The target is an actinomycete 6-carboxy-5,6,7,8-tetrahydropterin synthase, or possibly one domain of it. The site combines a loop surface with a nearby helix that offers both nonpolar and acidic side chains.

Target sequence: MNQVTVRHNFETAHRLPHLGGKCQNLHGHSWWAEVTVAGDLNDQGIVVDFGTLKRHLREWIDTHLDHGAMLGDLDPLVPALEEDGGKLFRFGVAEPSKGLDWPTVENVAELLARVTDDCIDAAGWRGVAVTRVRVTETHVNAAEVVR

Starting minibinder, 74 residues: GDDDDAAMISFLARMILRLLARGKPEYALVVFEVQFGRYLDDDDDDDDDDDDDDEYLYDVAKALRAEVRRALAQ

Predicted starting complex, target first:
């Protein structure tokens, strides 16, 4: 089995009011996402086209997350940010975040795994699957989805 | 770092003022409580009272509270 990994960064604010304490403040991080896809080599000797995979991930992140905020849909700050008009990703309601209620590092990793699932489906890539997504919010804090 | 914190504080203070200018004092109140309310908390410990930054943020939070309260009393 062969694997390929792409990386992309984004600058996004979040808060986790359900956890209390300092997590209640809106604050930003420099995030990194590393996405690993696995499958057999095709007749051209590759798992997937890196350029297409990385471009899709980058475009999705740049559109929905970068230079914006991630909030749970039940966060009382949601109506205020929407009224002000900034970029906002609403965990739990925005696709593909159903069931991911808060922008924890763990839920961001699952979100990007689902985004990559959608990319694989849209590209028609068969026999290829996401095996790992690692998200880093600081140089010491990370979460990982392993499938 | 410190520049990122100052930038977020400035951004959210301006958001409060924009929301007040649009006649949305209830939204401005939510932003204020989330980000600035703690600087006016009476049960602050003595140990964490940094003279430099806490005085500035206290003054900012006090001014914002006054503006939000004025708009809500309209």
């Amino acid at each position: 089995m062969n694997q390929v990994t792409v990386r992309h960064n984004f600058e996004t604010a979040h808060r986790l009011p359900h956890l209390g304490g300092k997590c209640q403040n809106l604050h930003g991080h420099s995030w990194w996402a590393e996405v690993t896809v696995a499958g057999d080599l095709n007749d051209q000797g590759i798992v997937v086209d890196f350029g297409t995979l990385k471009r899709h991930l980058r475009e999705w992140i740049d559109t929905h997350l970068d230079h914006g905020a991630m909030l749970g849909d039940l966060d009382p700050l949601v109506p205020a940010l929407e009224e002000d008009g900034g970029k906002l990703f609403r965990f739990g309601v925005a696709e593909p975040s159903k069931g991911l209620d808060w922008p924890t590092v763990e839920n961001v990793a699952e979100l990007l795994a689902r985004v990559t699932d959608d990319c694989i489906d849209a590209a028609g890539w068969r026999g290829v699957a996401v095996t790992r997504v690692r998200v880093t919010e600081t140089h010491v804090n990370a979460a990982e989805v392993v499938r | 770092g410190d520049d990122d914190d100052a930038a977020m504080i400035s951004f959210l203070a301006r958001m409060i003022l924009r929301l007040l200018a649009r006649g949305k004092p209830e939204y401005a109140l939510v932003v204020f409580e989330v980000q600035f309310g703690r600087y006016l908390d009476d049960d602050d410990d003595d140990d964490d009272d940094d003279d430099d930054d806490d005085e500035y943020l206290y003054d900012v939070a006090k001014a914002l509270r006054a503006e939000v309260r004025r708009a809500l009393a309209q």

The binder's first helix reaches target L26 and H27 at one end and target L81, E83 and D84 toward the other. Its second helix runs from target P76, L77, P79 and A80 back to target R15, N25 and L26. Every mutation is in the binder and is made on the working design, the best so far. All structures and changes in binding here come from computation, and none is a measurement.

Problem. What does L12→M + R22→Y + Y27→H + R38→Q do?

Solution. It is predicted to weaken binding severely, and the variant has no reliable placement. Binder R22 and R38 hydrogen-bond to the target's E83 backbone and N25, and their replacements may lack the reach. The changes to nonpolar contacts at binder 12 and 27 could also contribute.

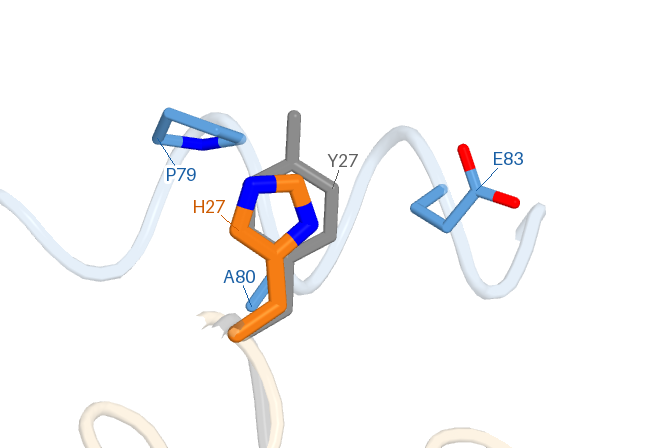
Y27→H is overlaid on the working design's pose near target P79, A80 and E83, with the old side chain gray, the new one orange and target residues blue. Only one of the repeated predictions is pictured each time, with dashes for its possible hydrogen bonds; a bond that most other predictions lack is treated as absent in the text.

Problem. How does K24→L + R38→I fare?

Solution. The pair is predicted to destabilize the complex. In the binder's loop, L24 still rests against target E83, and binder R22 gains a salt bridge to that glutamate. Binder I38, however, only grazes target N25, since isoleucine's side chain cannot donate arginine's hydrogen bond. That loss is a plausible cause, though it is not isolated.

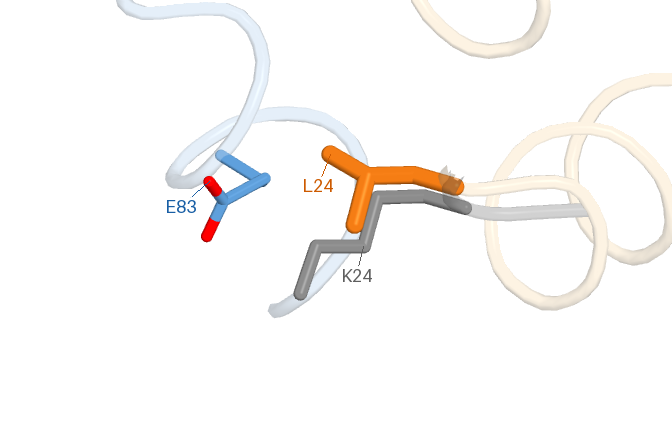
K24→L is shown beside target E83.

Problem. What follows from M8→I + L19→E + K24→R + R38→F?

Solution. Binding is predicted to weaken greatly, leaving the pose uncertain. Binder L19 lies against target E83, so a glutamate there probably brings like charges together. Binder F38 cannot keep the hydrogen bond to target N25, and branched I8 may fit target L26 and H27 differently from methionine.

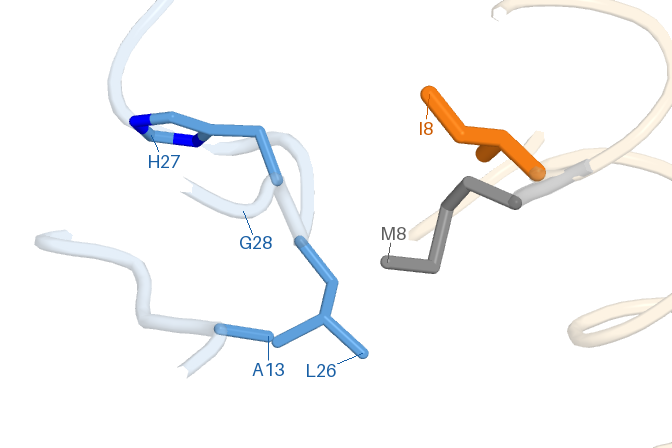
M8→I is overlaid on the working pose near target A13, L26, H27 and G28.

Problem. What happens with R22→K + V30→F?

Solution. The complex is predicted to be strongly destabilized, with no dependable arrangement. Lysine keeps the positive charge near target E83. On the second helix, binder V30 sits against target P76 and L77, where a phenyl ring may be too large. Crowding is the likelier explanation, but remains an inference.

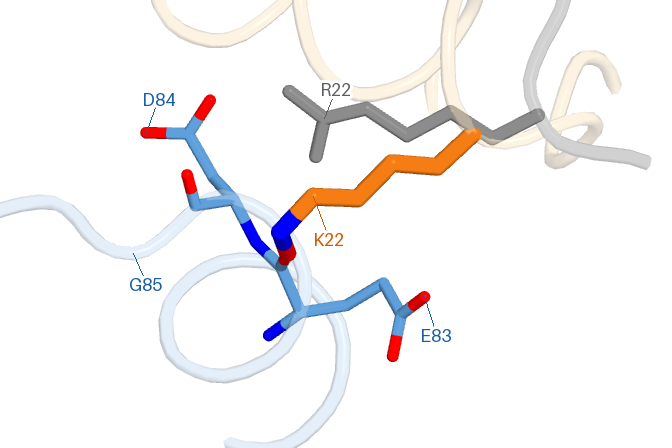
R22→K is shown with target E83, D84 and G85.

Problem. Where does L12→Q + M15→Q + Q35→N + R38→E lead?

Solution. It is predicted to weaken binding sharply, and no clear pose emerges. Binder L12 covers target L26, while binder M15 meets target L81 and D84, so polar glutamines probably sacrifice hydrophobic burial. The shorter N35 may also miss the target's L26 backbone, and E38 reverses the charge facing target N25.

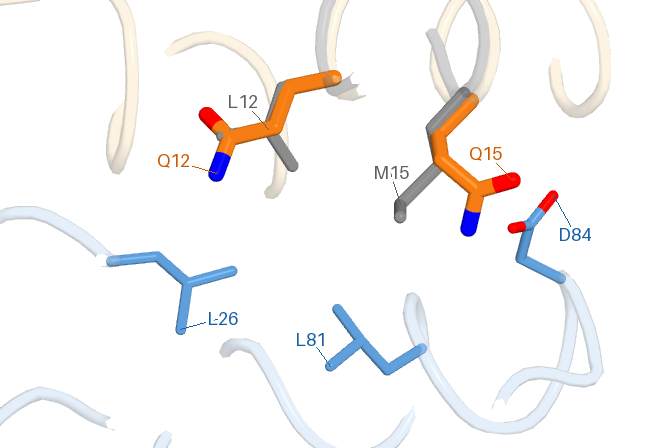
M15→Q and L12→Q are overlaid on the working pose near target L26, L81 and D84.

Problem. What is the effect of R18→G + R22→G + Y27→A + R38→W?

Solution. A large destabilization of the complex is predicted, and the binder's position is unresolved. The glycines remove side chains that bond to target D84 and E83, and may loosen the first helix. Alanine offers target P79 and A80 much less surface than tyrosine, while tryptophan alters the partner of target N25.

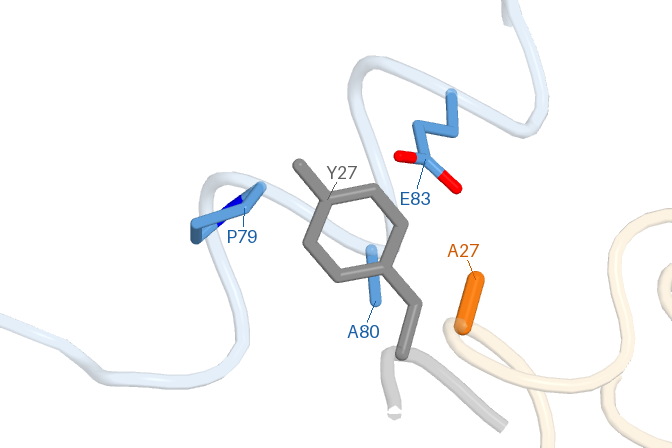
Y27→A is shown with target P79, A80 and E83.

Problem. How does the complex respond to M8→F + R22→Q + V31→L + Q35→L?

Solution. It is predicted to be far less stable, with no trustworthy geometry. Binder L35 cannot make glutamine's hydrogen bond to the target's L26 backbone, and Q22 removes a charge near target E83. The bulkier F8 and L31 may crowd target H27 and L77, respectively.

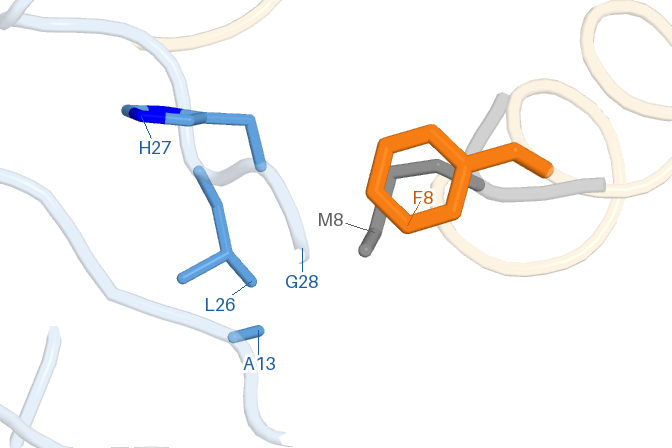
M8→F is overlaid on the working pose near target A13, L26, H27 and G28.

Problem. What comes of L12→Y + R18→K + V34→Y + Q35→V?

Solution. This set is predicted to weaken binding drastically, and the variant cannot be placed with confidence. Binder V34 nestles against target R15 and L77, and binder L12 against target L26; both spots may be too tight for tyrosine. Lysine could preserve the salt bridge to target D84, but valine cannot replace binder Q35's hydrogen bond.

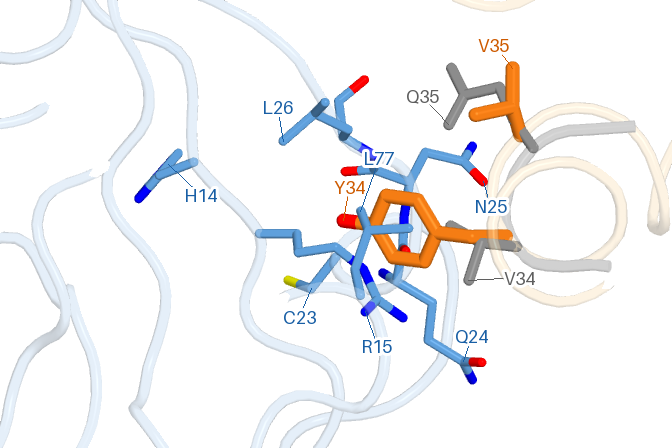
V34→Y and Q35→V are overlaid on the working pose near target R15, N25, L26 and L77.

Problem. How does L12→F + M15→L + R18→I + Q35→M compare?

Solution. Predicted binding is much weaker, and the docking is uncertain. Every new side chain is hydrophobic, so binder 18 and 35 can no longer make their polar bonds to the target's D84 and L26 backbone. Added nonpolar surface apparently does not compensate, and the new shapes at binder 12 and 15 may fit poorly.

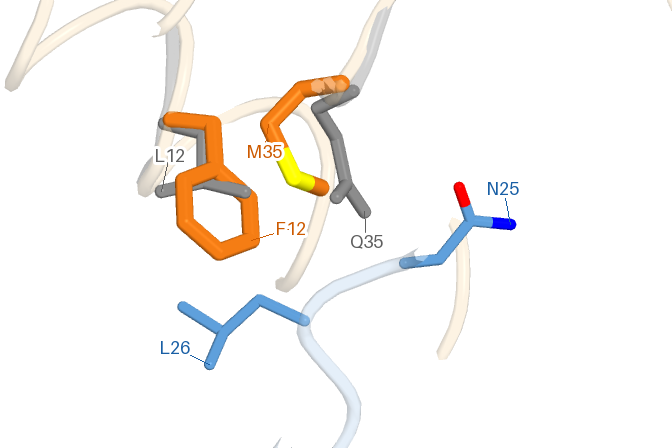
Q35→M and L12→F are overlaid on the working pose near target N25 and L26.

Problem. What should we expect from M8→Q + L12→Y + M15→F + Y27→D?

Solution. The mutations are predicted to destabilize the complex heavily, leaving no settled pose. They reshape the first helix's nonpolar stripe, which faces target L26, H27 and L81. Binder D27 also puts a negative charge where tyrosine lay against target P79, A80 and acidic E83. Either change could be responsible.

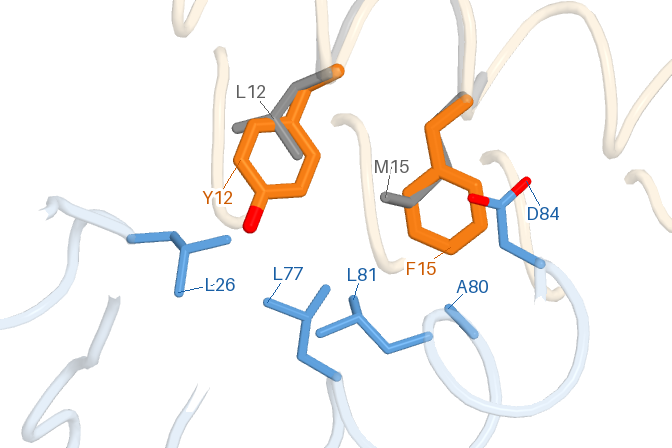
M15→F and L12→Y are overlaid on the working pose near target L26, L81 and D84.

Problem. What does R18→H + R22→Y + K24→L + R38→H do to binding?

Solution. It is predicted to weaken it greatly, and the placement is unreliable. Binder R18, R22 and K24 all face target E83 or D84, and their replacements are largely uncharged, which probably removes attraction to this acidic patch. Histidine at binder 38 may also fall short of target N25.

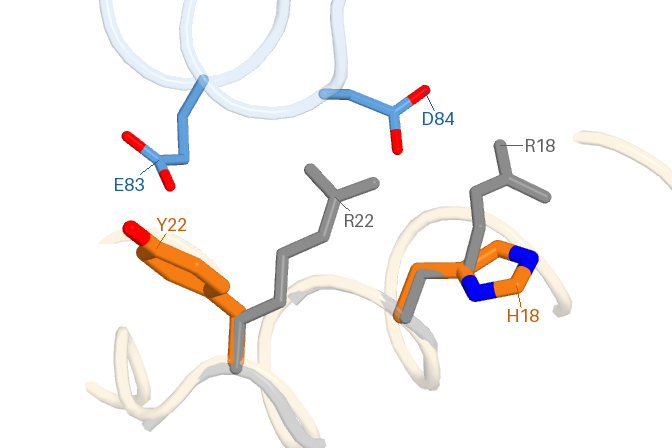
R22→Y and R18→H are overlaid on the working pose near target E83 and D84.

Problem. And M8→Q + R18→L + K24→R + V34→T?

Solution. Here the complex is predicted to be severely destabilized, without a well-defined pose. Leucine cannot keep binder R18's salt bridge to target D84, although position 24 stays positive. Binder Q8 and T34 bring polar groups toward target L26 and L77, where burying them may be costly.

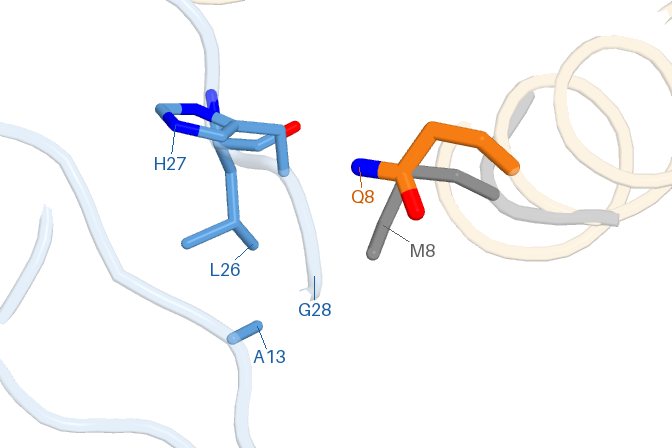
M8→Q is overlaid on the working pose near target A13, L26, H27 and G28.

Problem. What is the result of R22→K + Y27→L?

Solution. The pair is predicted to strengthen binding. Binder K22 keeps the hydrogen bond to the target's E83 backbone and adds a salt bridge to its side chain. Binder L27 covers target P79, A80 and E83 as tyrosine did, so the ring seems dispensable. Neither mutation can take sole credit, but lysine's fit here casts further suspicion on its earlier partner, V30→F. This variant becomes the working design.

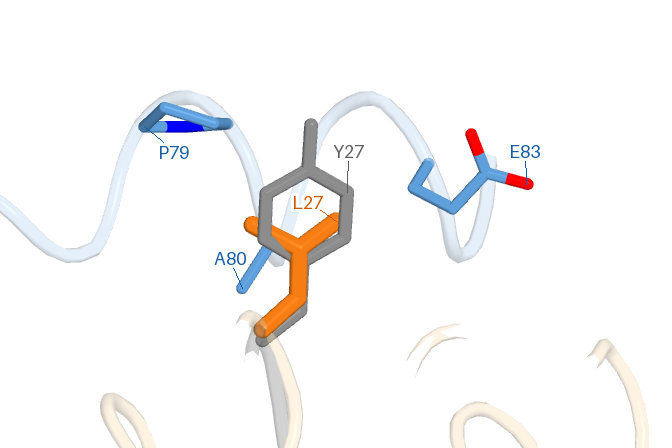
Y27→L is shown with target P79, A80 and E83.

Problem. What about D2→M + D3→A?

Solution. Predicted binding is essentially unchanged. These positions lie in the binder's N-terminal loop and make no lasting contact with the target before or after. Removing their negative charges is evidently not enough here, and the working design stays as it is.

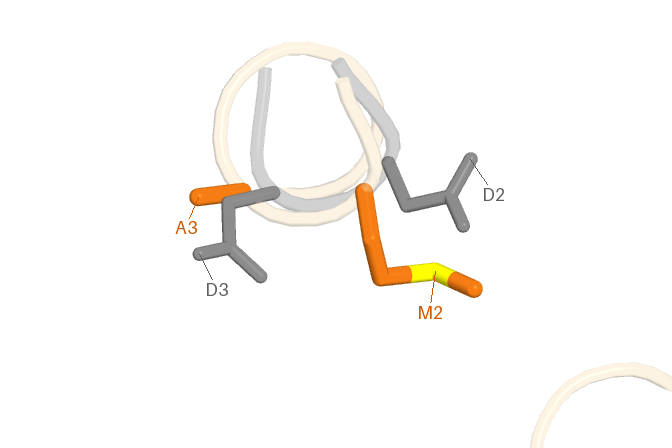
D2→M and D3→A are shown, with no target residue close enough to draw.

Problem. How does K24→Q + L27→F + Q35→M + R38→K turn out?

Solution. A steep weakening of binding is predicted, with the pose left in doubt. Methionine cannot make binder Q35's hydrogen bond to the target's L26 backbone, and K38 may not reach target N25. Near target E83, binder 24 loses its charge and 27 regains a ring, though the starting design accommodates a ring there.

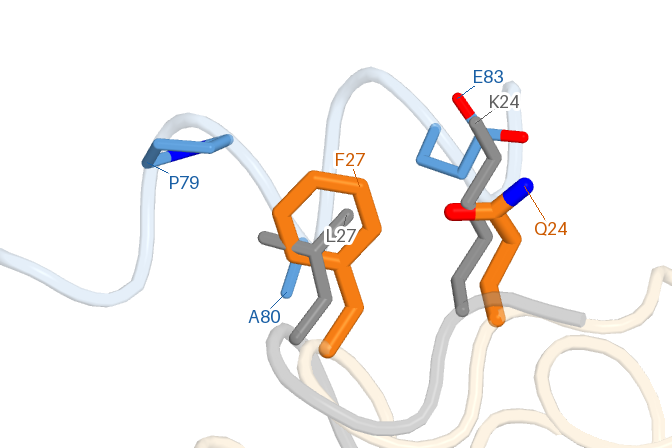
L27→F and K24→Q are shown with target P79, A80 and E83.

Problem. What happens with D2→M + D3→A + M8→L + F11→Y?

Solution. Together they are predicted to stabilize the complex. Binder M2 now makes a backbone hydrogen bond to target E11 and lies against target E11, T12 and H67, while binder A3 meets target E11, H29 and S30. On the first helix, L8 keeps methionine's contacts with target L26 and H27, and Y11 only brushes target D84, as phenylalanine did, and G86.

Shedding aspartates plausibly eases the approach to acidic target E11. Yet those mutations alone changed little, so M8→L, F11→Y or both appear necessary, for reasons the contacts do not reveal. All four are carried into the working design.

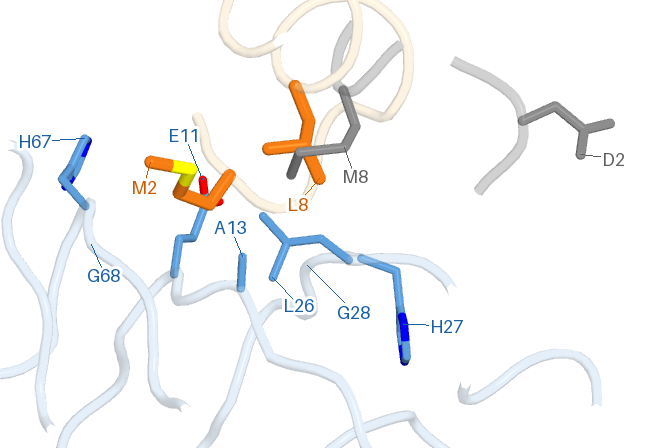
M8→L and D2→M are shown with target E11, L26, H27 and H67.

Problem. Where does A3→R + L8→M + K22→Q + Q35→E leave the design?

Solution. It is predicted to weaken binding. Binder R3 loses alanine's hold on target E11, H29 and S30, and Q22 hardly reaches target E83, giving up lysine's bonds. Binder M8 still meets target L26 and H27. Binder E35 retains the bond to the target's L26 backbone and gains a salt bridge to target R15 and a hydrogen bond to target N25, but binder V34 loses touch with that arginine. The losses apparently outweigh the gains.

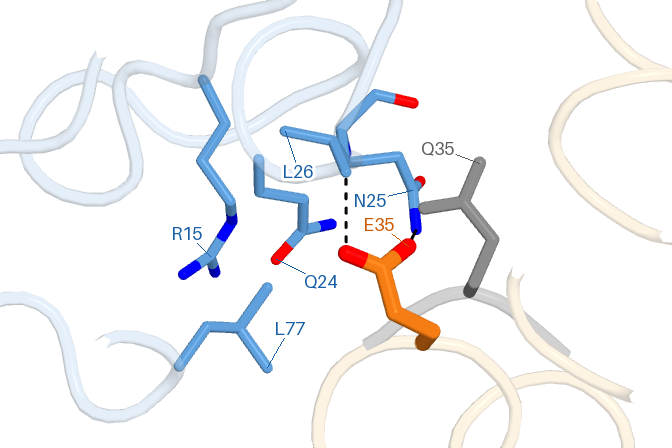
Q35→E is shown with target R15, N25 and L26.

Problem. What does Y11→R + V34→F do?

Solution. It is predicted to destabilize the complex greatly, and no credible pose results. Binder Y11 only skims target D84 and G86, whereas binder V34 sits against target R15 and L77. As with tyrosine earlier, a ring at 34 may be too bulky, although the arginine's share is unknown.

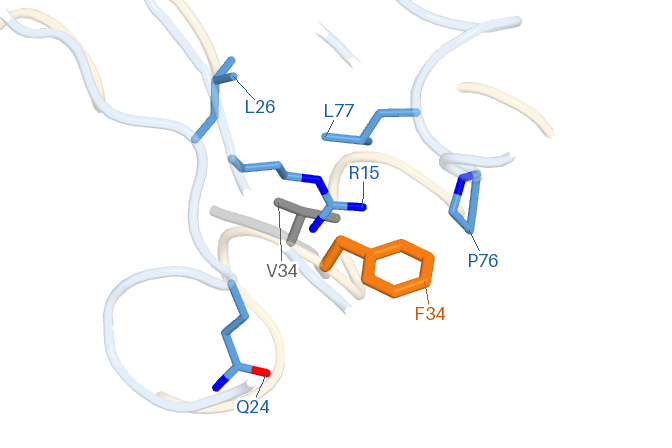
V34→F is shown with target R15, L26, P76 and L77.

The best design overall carries D2→M + D3→A + M8→L + F11→Y + R22→K + Y27→L. It is predicted to bind far more strongly than the start, with a confidently modelled interface.

Final sequence: GMADDAALISYLARMILRLLAKGKPELALVVFEVQFGRYLDDDDDDDDDDDDDDEYLYDVAKALRAEVRRALAQ

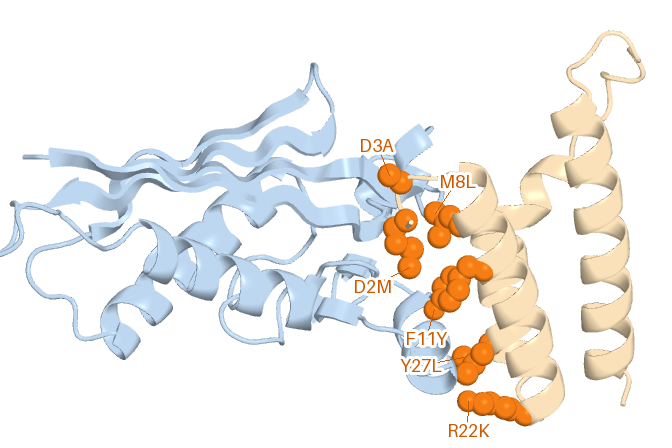
The whole final complex is shown with the target pale blue, the binder pale orange and side chains that differ from the start as orange spheres.

The predictions favor a nonpolar core of modest side chains: binder L8, L12 and M15 against target L26, H27 and L81, and binder L27, V30, V31 and V34 against target P76, L77, P79 and A80. Around it, they favor positive R18, K22 and K24 facing target D84 and E83, with uncharged L19 beside them, and long hydrogen-bond donors Q35 and R38 reaching the target's L26 backbone and N25. Binder M2 and a small A3 extend the interface to the strands around target E11 and H29, when accompanied by L8 and Y11.

They disfavor aromatic rings at binder 12, 15, 30 and 34, polar residues in the core, acids facing target E83, and loss of the polar bonds at 18, 22, 35 and 38. Since every variant combines mutations, these preferences are inferred from combinations and are less certain for any single position.